Q: The target is a lipocalin-like domain-containing protein from Flavobacterium: MKKLYLLLLPLLILSCTGVSEGDIKKINGYWEIETAVMPDGSEKEYKVNPTIDYFELKGRQGFRKKVMPQMDGTYLTGDNYEKISISTAEGKTYLNYTTDYAKWKEEIVELNDEELVLKNTYGMEYHYKKPVPFSVKK

The starting nanobody is: QLQLVESGGGLVQAGGSLRLSCTASGSVYQMGWFRQGPGKEREFVAYIRVDSGPTYYADSVKGRFTISRDNAKNTLYLQMNSLKSEDTAVYYCAAVPSYYSRKLVWGKGTRVTVSS

Here is the predicted structure of the unmutated complex.
Amino acid sequence: MKKLYLLLLPLLILSCTGVSEGDIKKINGYWEIETAVMPDGSEKEYKVNPTIDYFELKGRQGFRKKVMPQMDGTYLTGDNYEKISISTAEGKTYLNYTTDYAKWKEEIVELNDEELVLKNTYGMEYHYKKPVPFSVKK
Amino acid sequence: QLQLVESGGGLVQAGGSLRLSCTASGSVYQMGWFRQGPGKEREFVAYIRVDSGPTYYADSVKGRFTISRDNAKNTLYLQMNSLKSEDTAVYYCAAVPSYYSRKLVWGKGTRVTVSS
Repeated sequence: MKKLYLLLLPLLILSCTGVSEGDIKKINGYWEIETAVMPDGSEKEYKVNPTIDYFELKGRQGFRKKVMPQMDGTYLTGDNYEKISISTAEGKTYLNYTTDYAKWKEEIVELNDEELVLKNTYGMEYHYKKPVPFSVKK
Repeated sequence: QLQLVESGGGLVQAGGSLRLSCTASGSVYQMGWFRQGPGKEREFVAYIRVDSGPTYYADSVKGRFTISRDNAKNTLYLQMNSLKSEDTAVYYCAAVPSYYSRKLVWGKGTRVTVSS
């Protein structure tokens, strides 16, 4: 009954955290803020947004900018953007932002085809969904 | 609340011109035209942003149609030139009532028939 117990303990070392390289590509496109979760657990719900976020990554570098949905199904953009890059540390995946005036980062807590969750260094979580299109139905 | 009233539709020969009007009963952020041809889905034609005036067109009407607005009359216009049989449709005025809205308000439509 015996000595083979020690070989099973390596399973306790496996930590399945972070976002895989294949999953990082899913950030590309348009995302709309739905909820902000404060560090104390309180929530702010966003119902209708004049702008949404657009992410473009090529490999591990790219940009984020705010865009404004239009009735023709396109998005109006301005000149302002943040440079972004991806890094991984301690099993966590980060978006690193750079502008002319500041640098900051957010952890990618969740990323799939329908959800994006970003957490800043203050513990605020931002929950995004795919944008709601203009309804052409009456 | 917000109401849109179109006018100016009718029968016109191919190559001819027609001007559509749409008057809004209240504040609007974007106004535009959609159309629905026989057996087709409703499609975008043109829109204007009320705040700054930029205009946008579907590729199929670029260079032939001109959208404009009279802010004092709260009225949208569509000047349609060089009309083709493919332009035959019910034309609907559409508006976005506010900066924070994603829902279009629709008029009842005005029929345009382009005969050969």

A: All structures and binding effects here come from computation rather than measurement.

Q: Numbering sequentially along each chain, what does Q30M do in the binder's CDR1 loop?

A: Predicted affinity is about unchanged. Neither version has a reliable pose to interpret, and the start remains the working design.

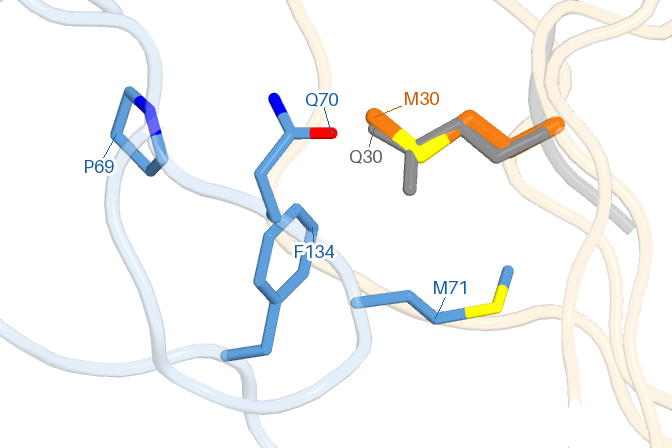
Q30M is shown with the old side chain gray, the new one orange, and target Pro69, Gln70, Met71 and Phe134 blue. Only one of the repeated predictions is pictured each time, with dashes for its possible hydrogen bonds; the description keeps to bonds found in a majority of the models.

Q: What about Q30Y together with R49W in CDR2?

A: The pair ranks worse and is dropped. The binding mode stays uncertain, and neither aromatic can be blamed individually.

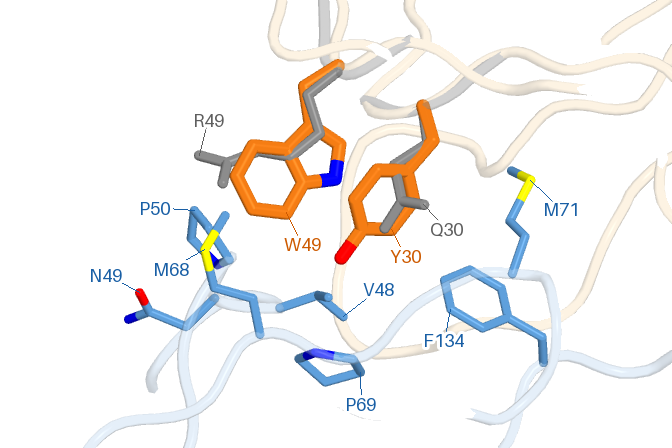
Q30Y and R49W appear near target Pro50, Met68 and Met71, with the old binder overlaid on the new pose.

Q: And S101I, in CDR3?

A: It is predicted to be tolerated, without gain. Trading a hydroxyl for a branched hydrocarbon leaves the docking unresolved, and serine stays.

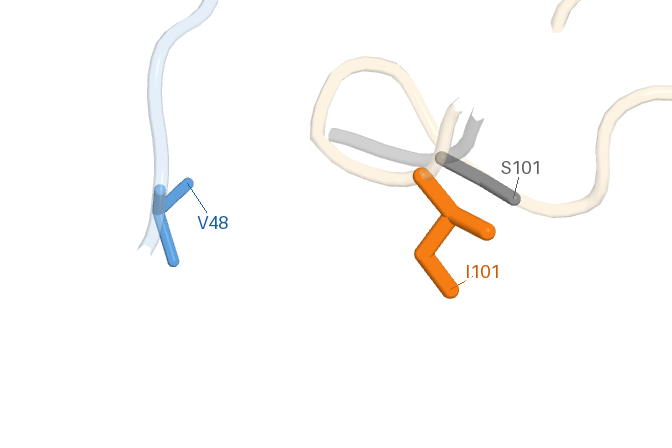
S101I is shown beside target Val48.

Q: How does Y56T fare, just past CDR2?

A: It ranks about the same, so tyrosine remains. Without a trustworthy pose, the ring's role is unclear.

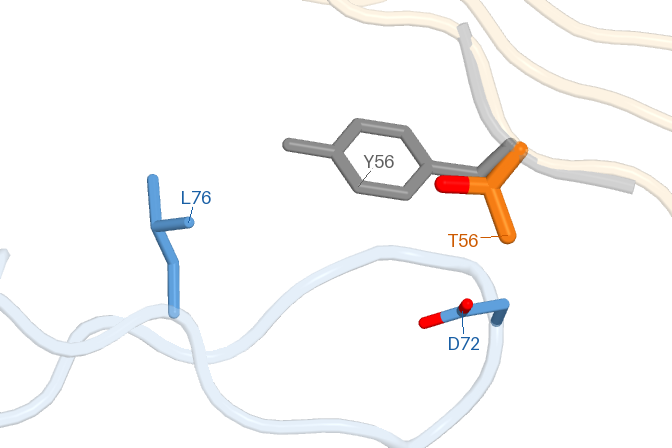
Y56T is shown with target Asp72 and Leu76.

Q: What does G32M do, in the strand following CDR1?

A: This variant is expected to be a weaker binder. An added side chain might crowd its neighbours, but no dependable contacts confirm that.

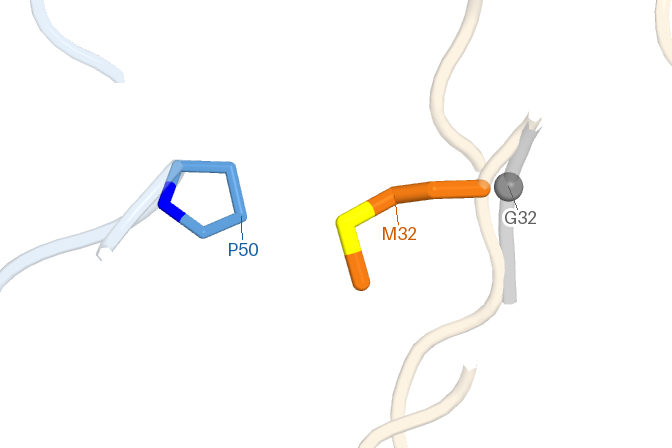
G32M appears near target Pro50, with the old binder overlaid on the new pose.

Q: And the polar alternative, G32N?

A: It also comes out behind in the prediction, again with uncertain docking. Both results suggest little room here, and glycine is kept.

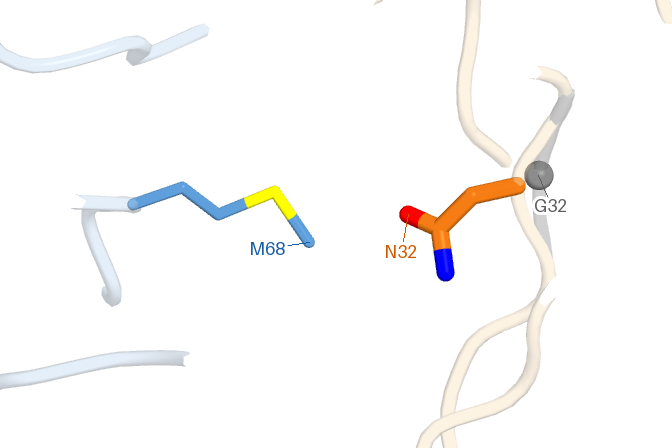
G32N appears near target Met68, with the old binder overlaid on the new pose.

Q: What happens with V96Y in CDR3?

A: Predicted affinity holds roughly level. The larger side chain settles no pose, so the start is still the working design.

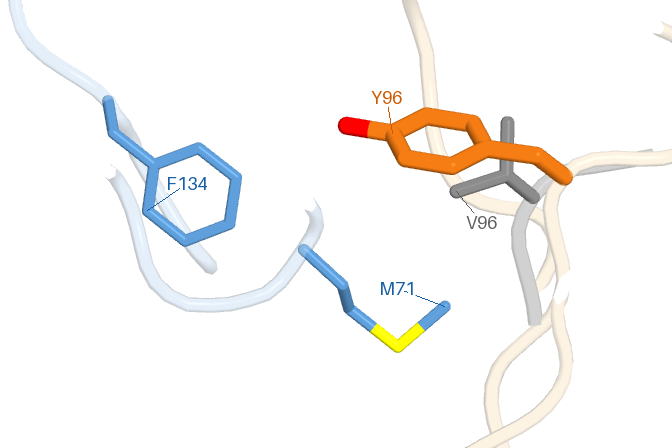
V96Y is shown with target Met71 and Phe134.

Q: The next round combines Y99P and S101V in CDR3. What follows?

A: Predicted affinity rises sharply, and both mutations enter the working design. A credible pose emerges, with binder Pro99 resting against target Pro50 and binder Val101 grazing target Val48 and Phe134. Proline restricts the backbone and may shape the loop for this nonpolar surface, though this round cannot separate the two effects.

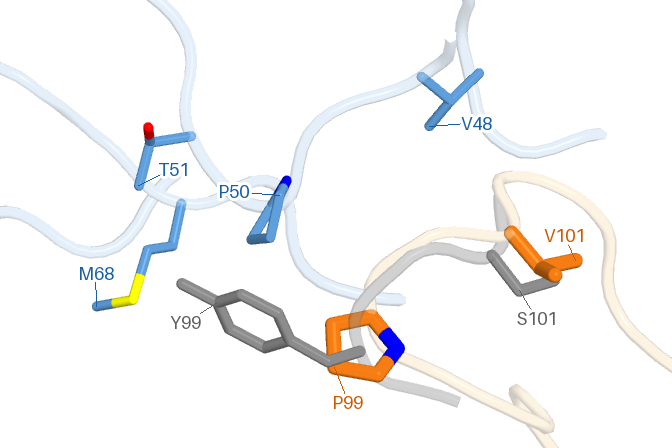
Y99P and S101V are shown with target Val48, Pro50, Thr51 and Met68.

Q: What about replacing two arginines, with R49Q and R102M?

A: That ranks far worse, so both arginines stay. Binder Arg49 only brushes target Met68, Gln70 and Leu76. Arg102, in CDR3, forms a salt bridge with target Glu32, hydrogen-bonds to the backbone of Asn49 and Val132, and lies against Val48, Pro69 and Phe134. The variant has no reliable pose. Losing that network may contribute, but the mutations are confounded.

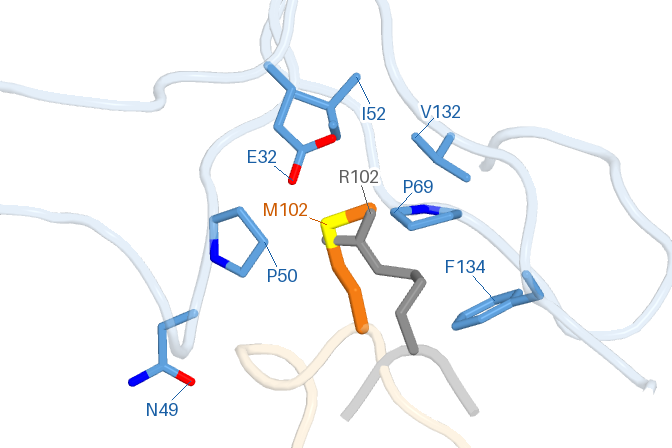
R102M is shown with target Glu32, Asn49, Pro69, Val132 and Phe134.

Q: How does Q30W compare?

A: Predicted affinity falls, and glutamine stays. Binder Gln30 touches target Met71 and hydrogen-bonds to its backbone. Tryptophan keeps the packing and reaches target Phe134, but loses the bond, while binder Val96 loses Met71. The extra nonpolar surface apparently fails to compensate.

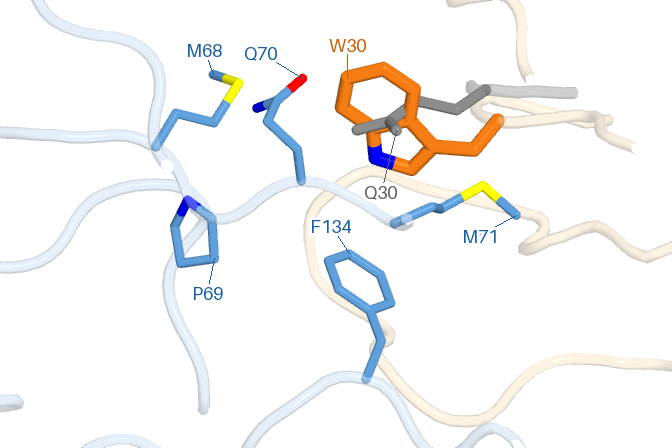
Q30W is shown with target Pro69, Gln70, Met71 and Phe134.

Q: And R102L alone?

A: It is predicted to be severely damaging and is dropped. Leucine contacts target Asn49 and Pro69 but cannot supply arginine's salt bridge or side-chain hydrogen bonds. Binder Pro99 also loses target Pro50. A new bond from binder Gln30 to the backbone of target Pro69 seems too little in return.

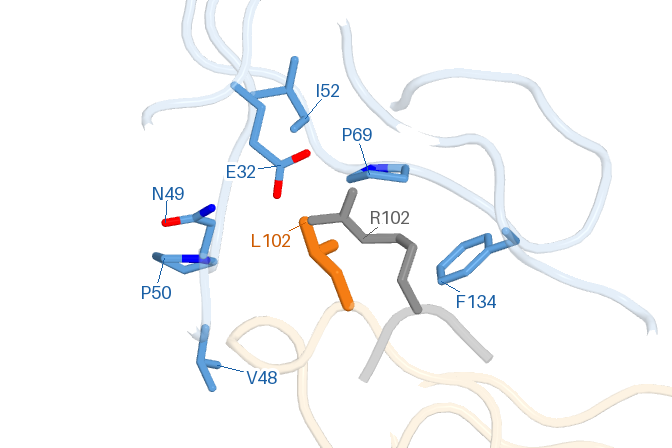
R102L is shown with target Glu32, Asn49, Pro69 and Phe134.

Q: What does Y100I do in the same loop?

A: It ranks worse, so tyrosine is retained. Both side chains lie against target Pro50, leaving the difference unexplained by contacts.

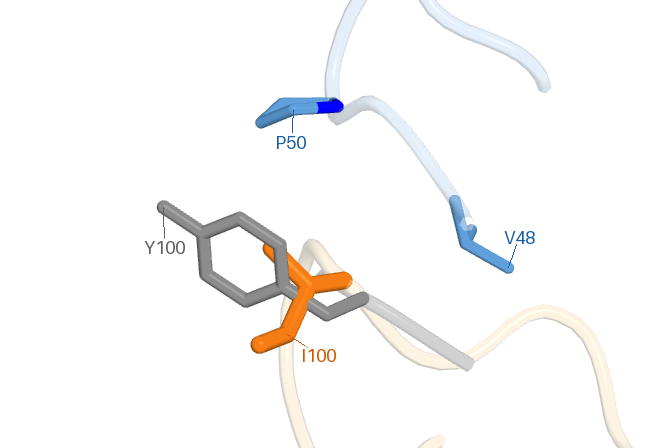
Y100I is shown with target Val48 and Pro50.

Q: What about P54F in CDR2?

A: This is expected to be a stronger binder and becomes the working design. Binder Pro54 makes no consistent contact, whereas phenylalanine reaches Leu76 on a target strand. Covering that hydrophobic side chain plausibly outweighs the lost contact between binder Val96 and target Met71.

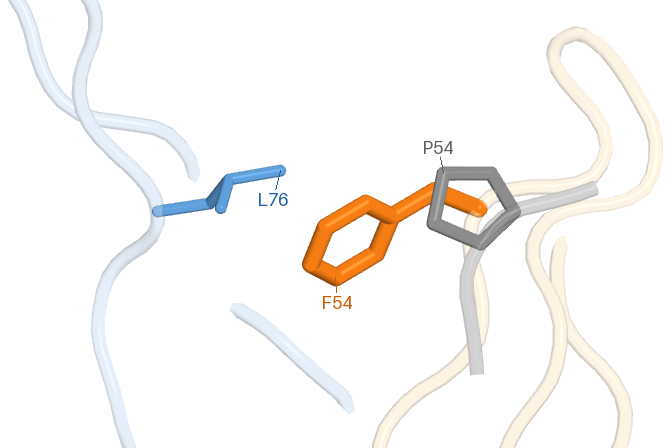
P54F is shown beside target Leu76.

Q: How do P99I and R102Y fare together?

A: They come out far behind in the prediction, and neither is kept. The pose becomes uncertain without proline's contact with target Pro50 and arginine's network, which now includes a backbone bond to target Ser135. Either mutation could be responsible.

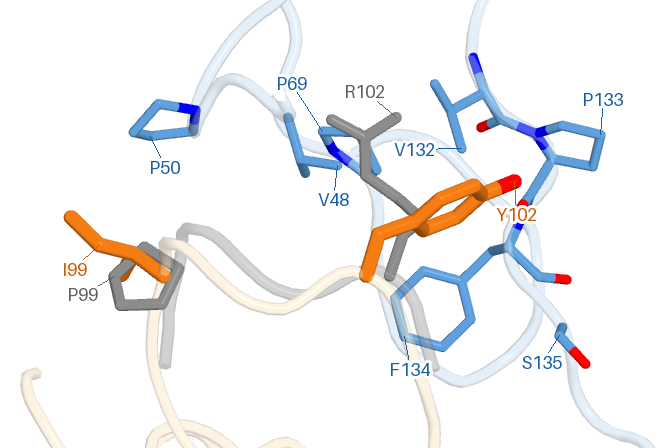
R102Y and P99I are overlaid on the earlier pose near target Pro50, Phe134 and Ser135.

Q: And R102A?

A: Predicted affinity rises, and alanine joins the working design. Arginine's network, including the salt bridge to target Glu32, disappears and the pose shifts. Binder Ala102 makes a backbone-to-backbone hydrogen bond with target Pro50 and nestles against Pro50, Thr51 and Ile52. Its small size may permit an approach that leucine cannot.

Elsewhere, binder Phe44, Arg49 and Tyr56 gain packing with target Met71, Leu76 and Asp72, respectively, and binder Arg42 escapes the like charge of target Lys138. Binder Tyr47 loses target Gln70, and Phe54 loses target Leu76. The gain may therefore reflect the whole rearrangement.

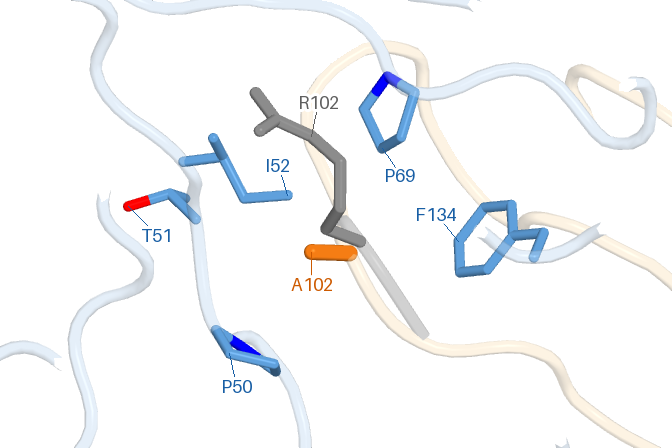
R102A appears near target Pro50, Thr51 and Ile52, with the old binder overlaid on the new pose.

Q: What if P99Y restores the starting tyrosine?

A: It ranks far worse, so proline stays. Either residue touches target Met68, and binder Phe34 even gains target Val136, so contacts do not explain the drop. This round isolates proline's value, which may lie in loop shape.

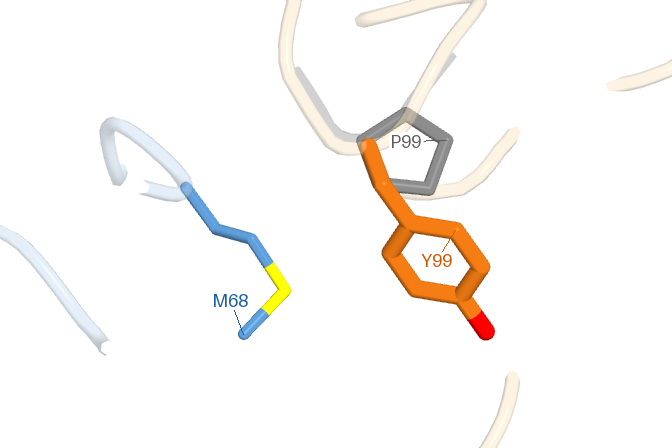
P99Y is shown beside target Met68.

Q: What does A102G do?

A: Predicted affinity falls steeply, and alanine is kept. Glycine preserves the backbone bond to target Pro50 but loses the packing against Pro50, Thr51 and Ile52. Alanine's methyl probably fills a small space, and glycine may also loosen the loop.

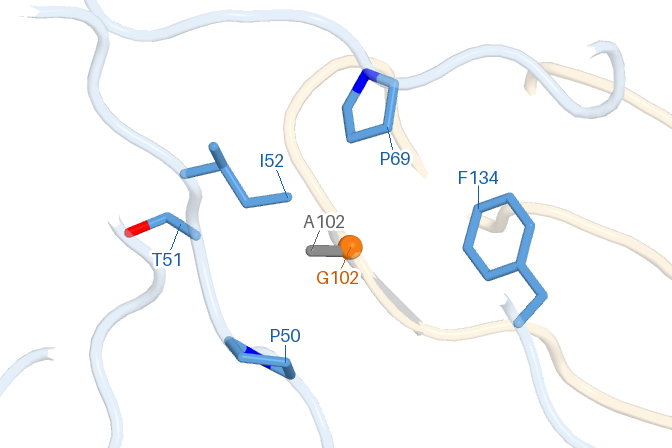
A102G is shown with target Pro50, Thr51 and Ile52.

Q: And Y100R?

A: It is expected to be a much weaker binder and is dropped. In the shifted pose, binder Tyr100 lies across target Lys66, Val67 and Met68, while the arginine variant has no convincing placement. Together with the earlier isoleucine result, this suggests the ring matters. Positive charge near target Lys66 could add a penalty.

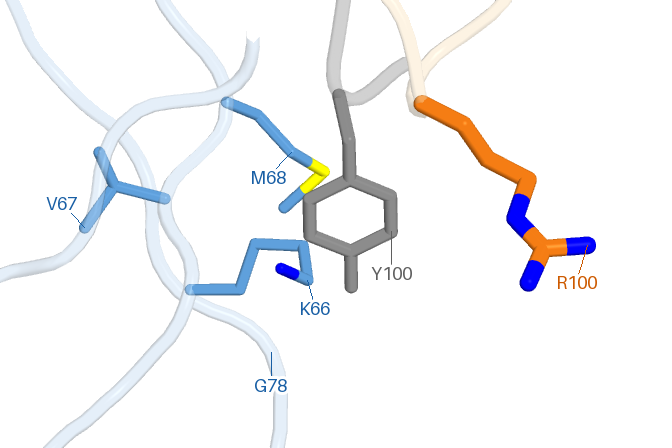
Y100R is overlaid on the earlier pose near target Lys66, Val67 and Met68.

Q: Which design ranks best overall?

A: The one carrying P54F, Y99P, S101V and R102A, which has a confidently modelled interface and ranks far better than the start: QLQLVESGGGLVQAGGSLRLSCTASGSVYQMGWFRQGPGKEREFVAYIRVDSGFTYYADSVKGRFTISRDNAKNTLYLQMNSLKSEDTAVYYCAAVPSPYVAKLVWGKGTRVTVSS

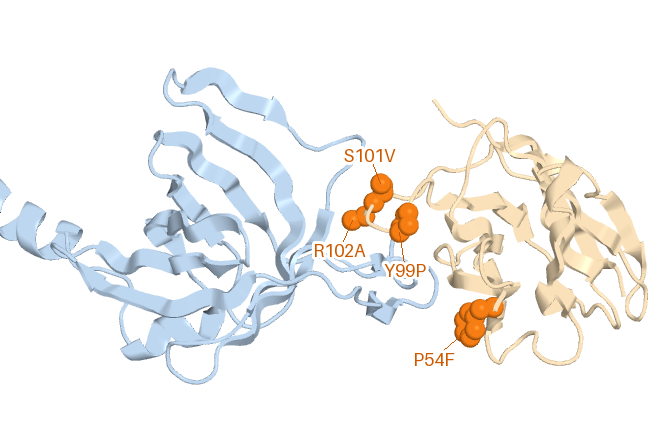
The final complex shows the target in pale blue, the binder in pale orange, and side chains changed from the start as orange spheres.

Q: What does this target want from a binder?

A: The predictions favor close nonpolar packing supported by hydrogen bonds to the target's backbone. In CDR3, that means rigid Pro99 against target Met68, aromatic Tyr100 across target Lys66 to Met68, and small Ala102 against target Pro50 to Ile52.

Binder Gln30 supplies an amide that bonds to the backbone of target Pro69 and Met71. Binder Phe34, Phe44, Tyr47 and Leu104 surround that methionine, while Phe34, Val96 and Leu104 cover target Phe134. Binder Arg49 hydrogen-bonds to target Gln70, although most of these supporting roles are untested individually. Phenylalanine at binder position 54 is favored in the earlier pose, with its final contribution unclear.

The predictions disfavor methionine or asparagine at binder position 32, tryptophan at 30, tyrosine at 99, and isoleucine or arginine at 100. At 102 they favor alanine over arginine, and argue strongly against both leucine and glycine.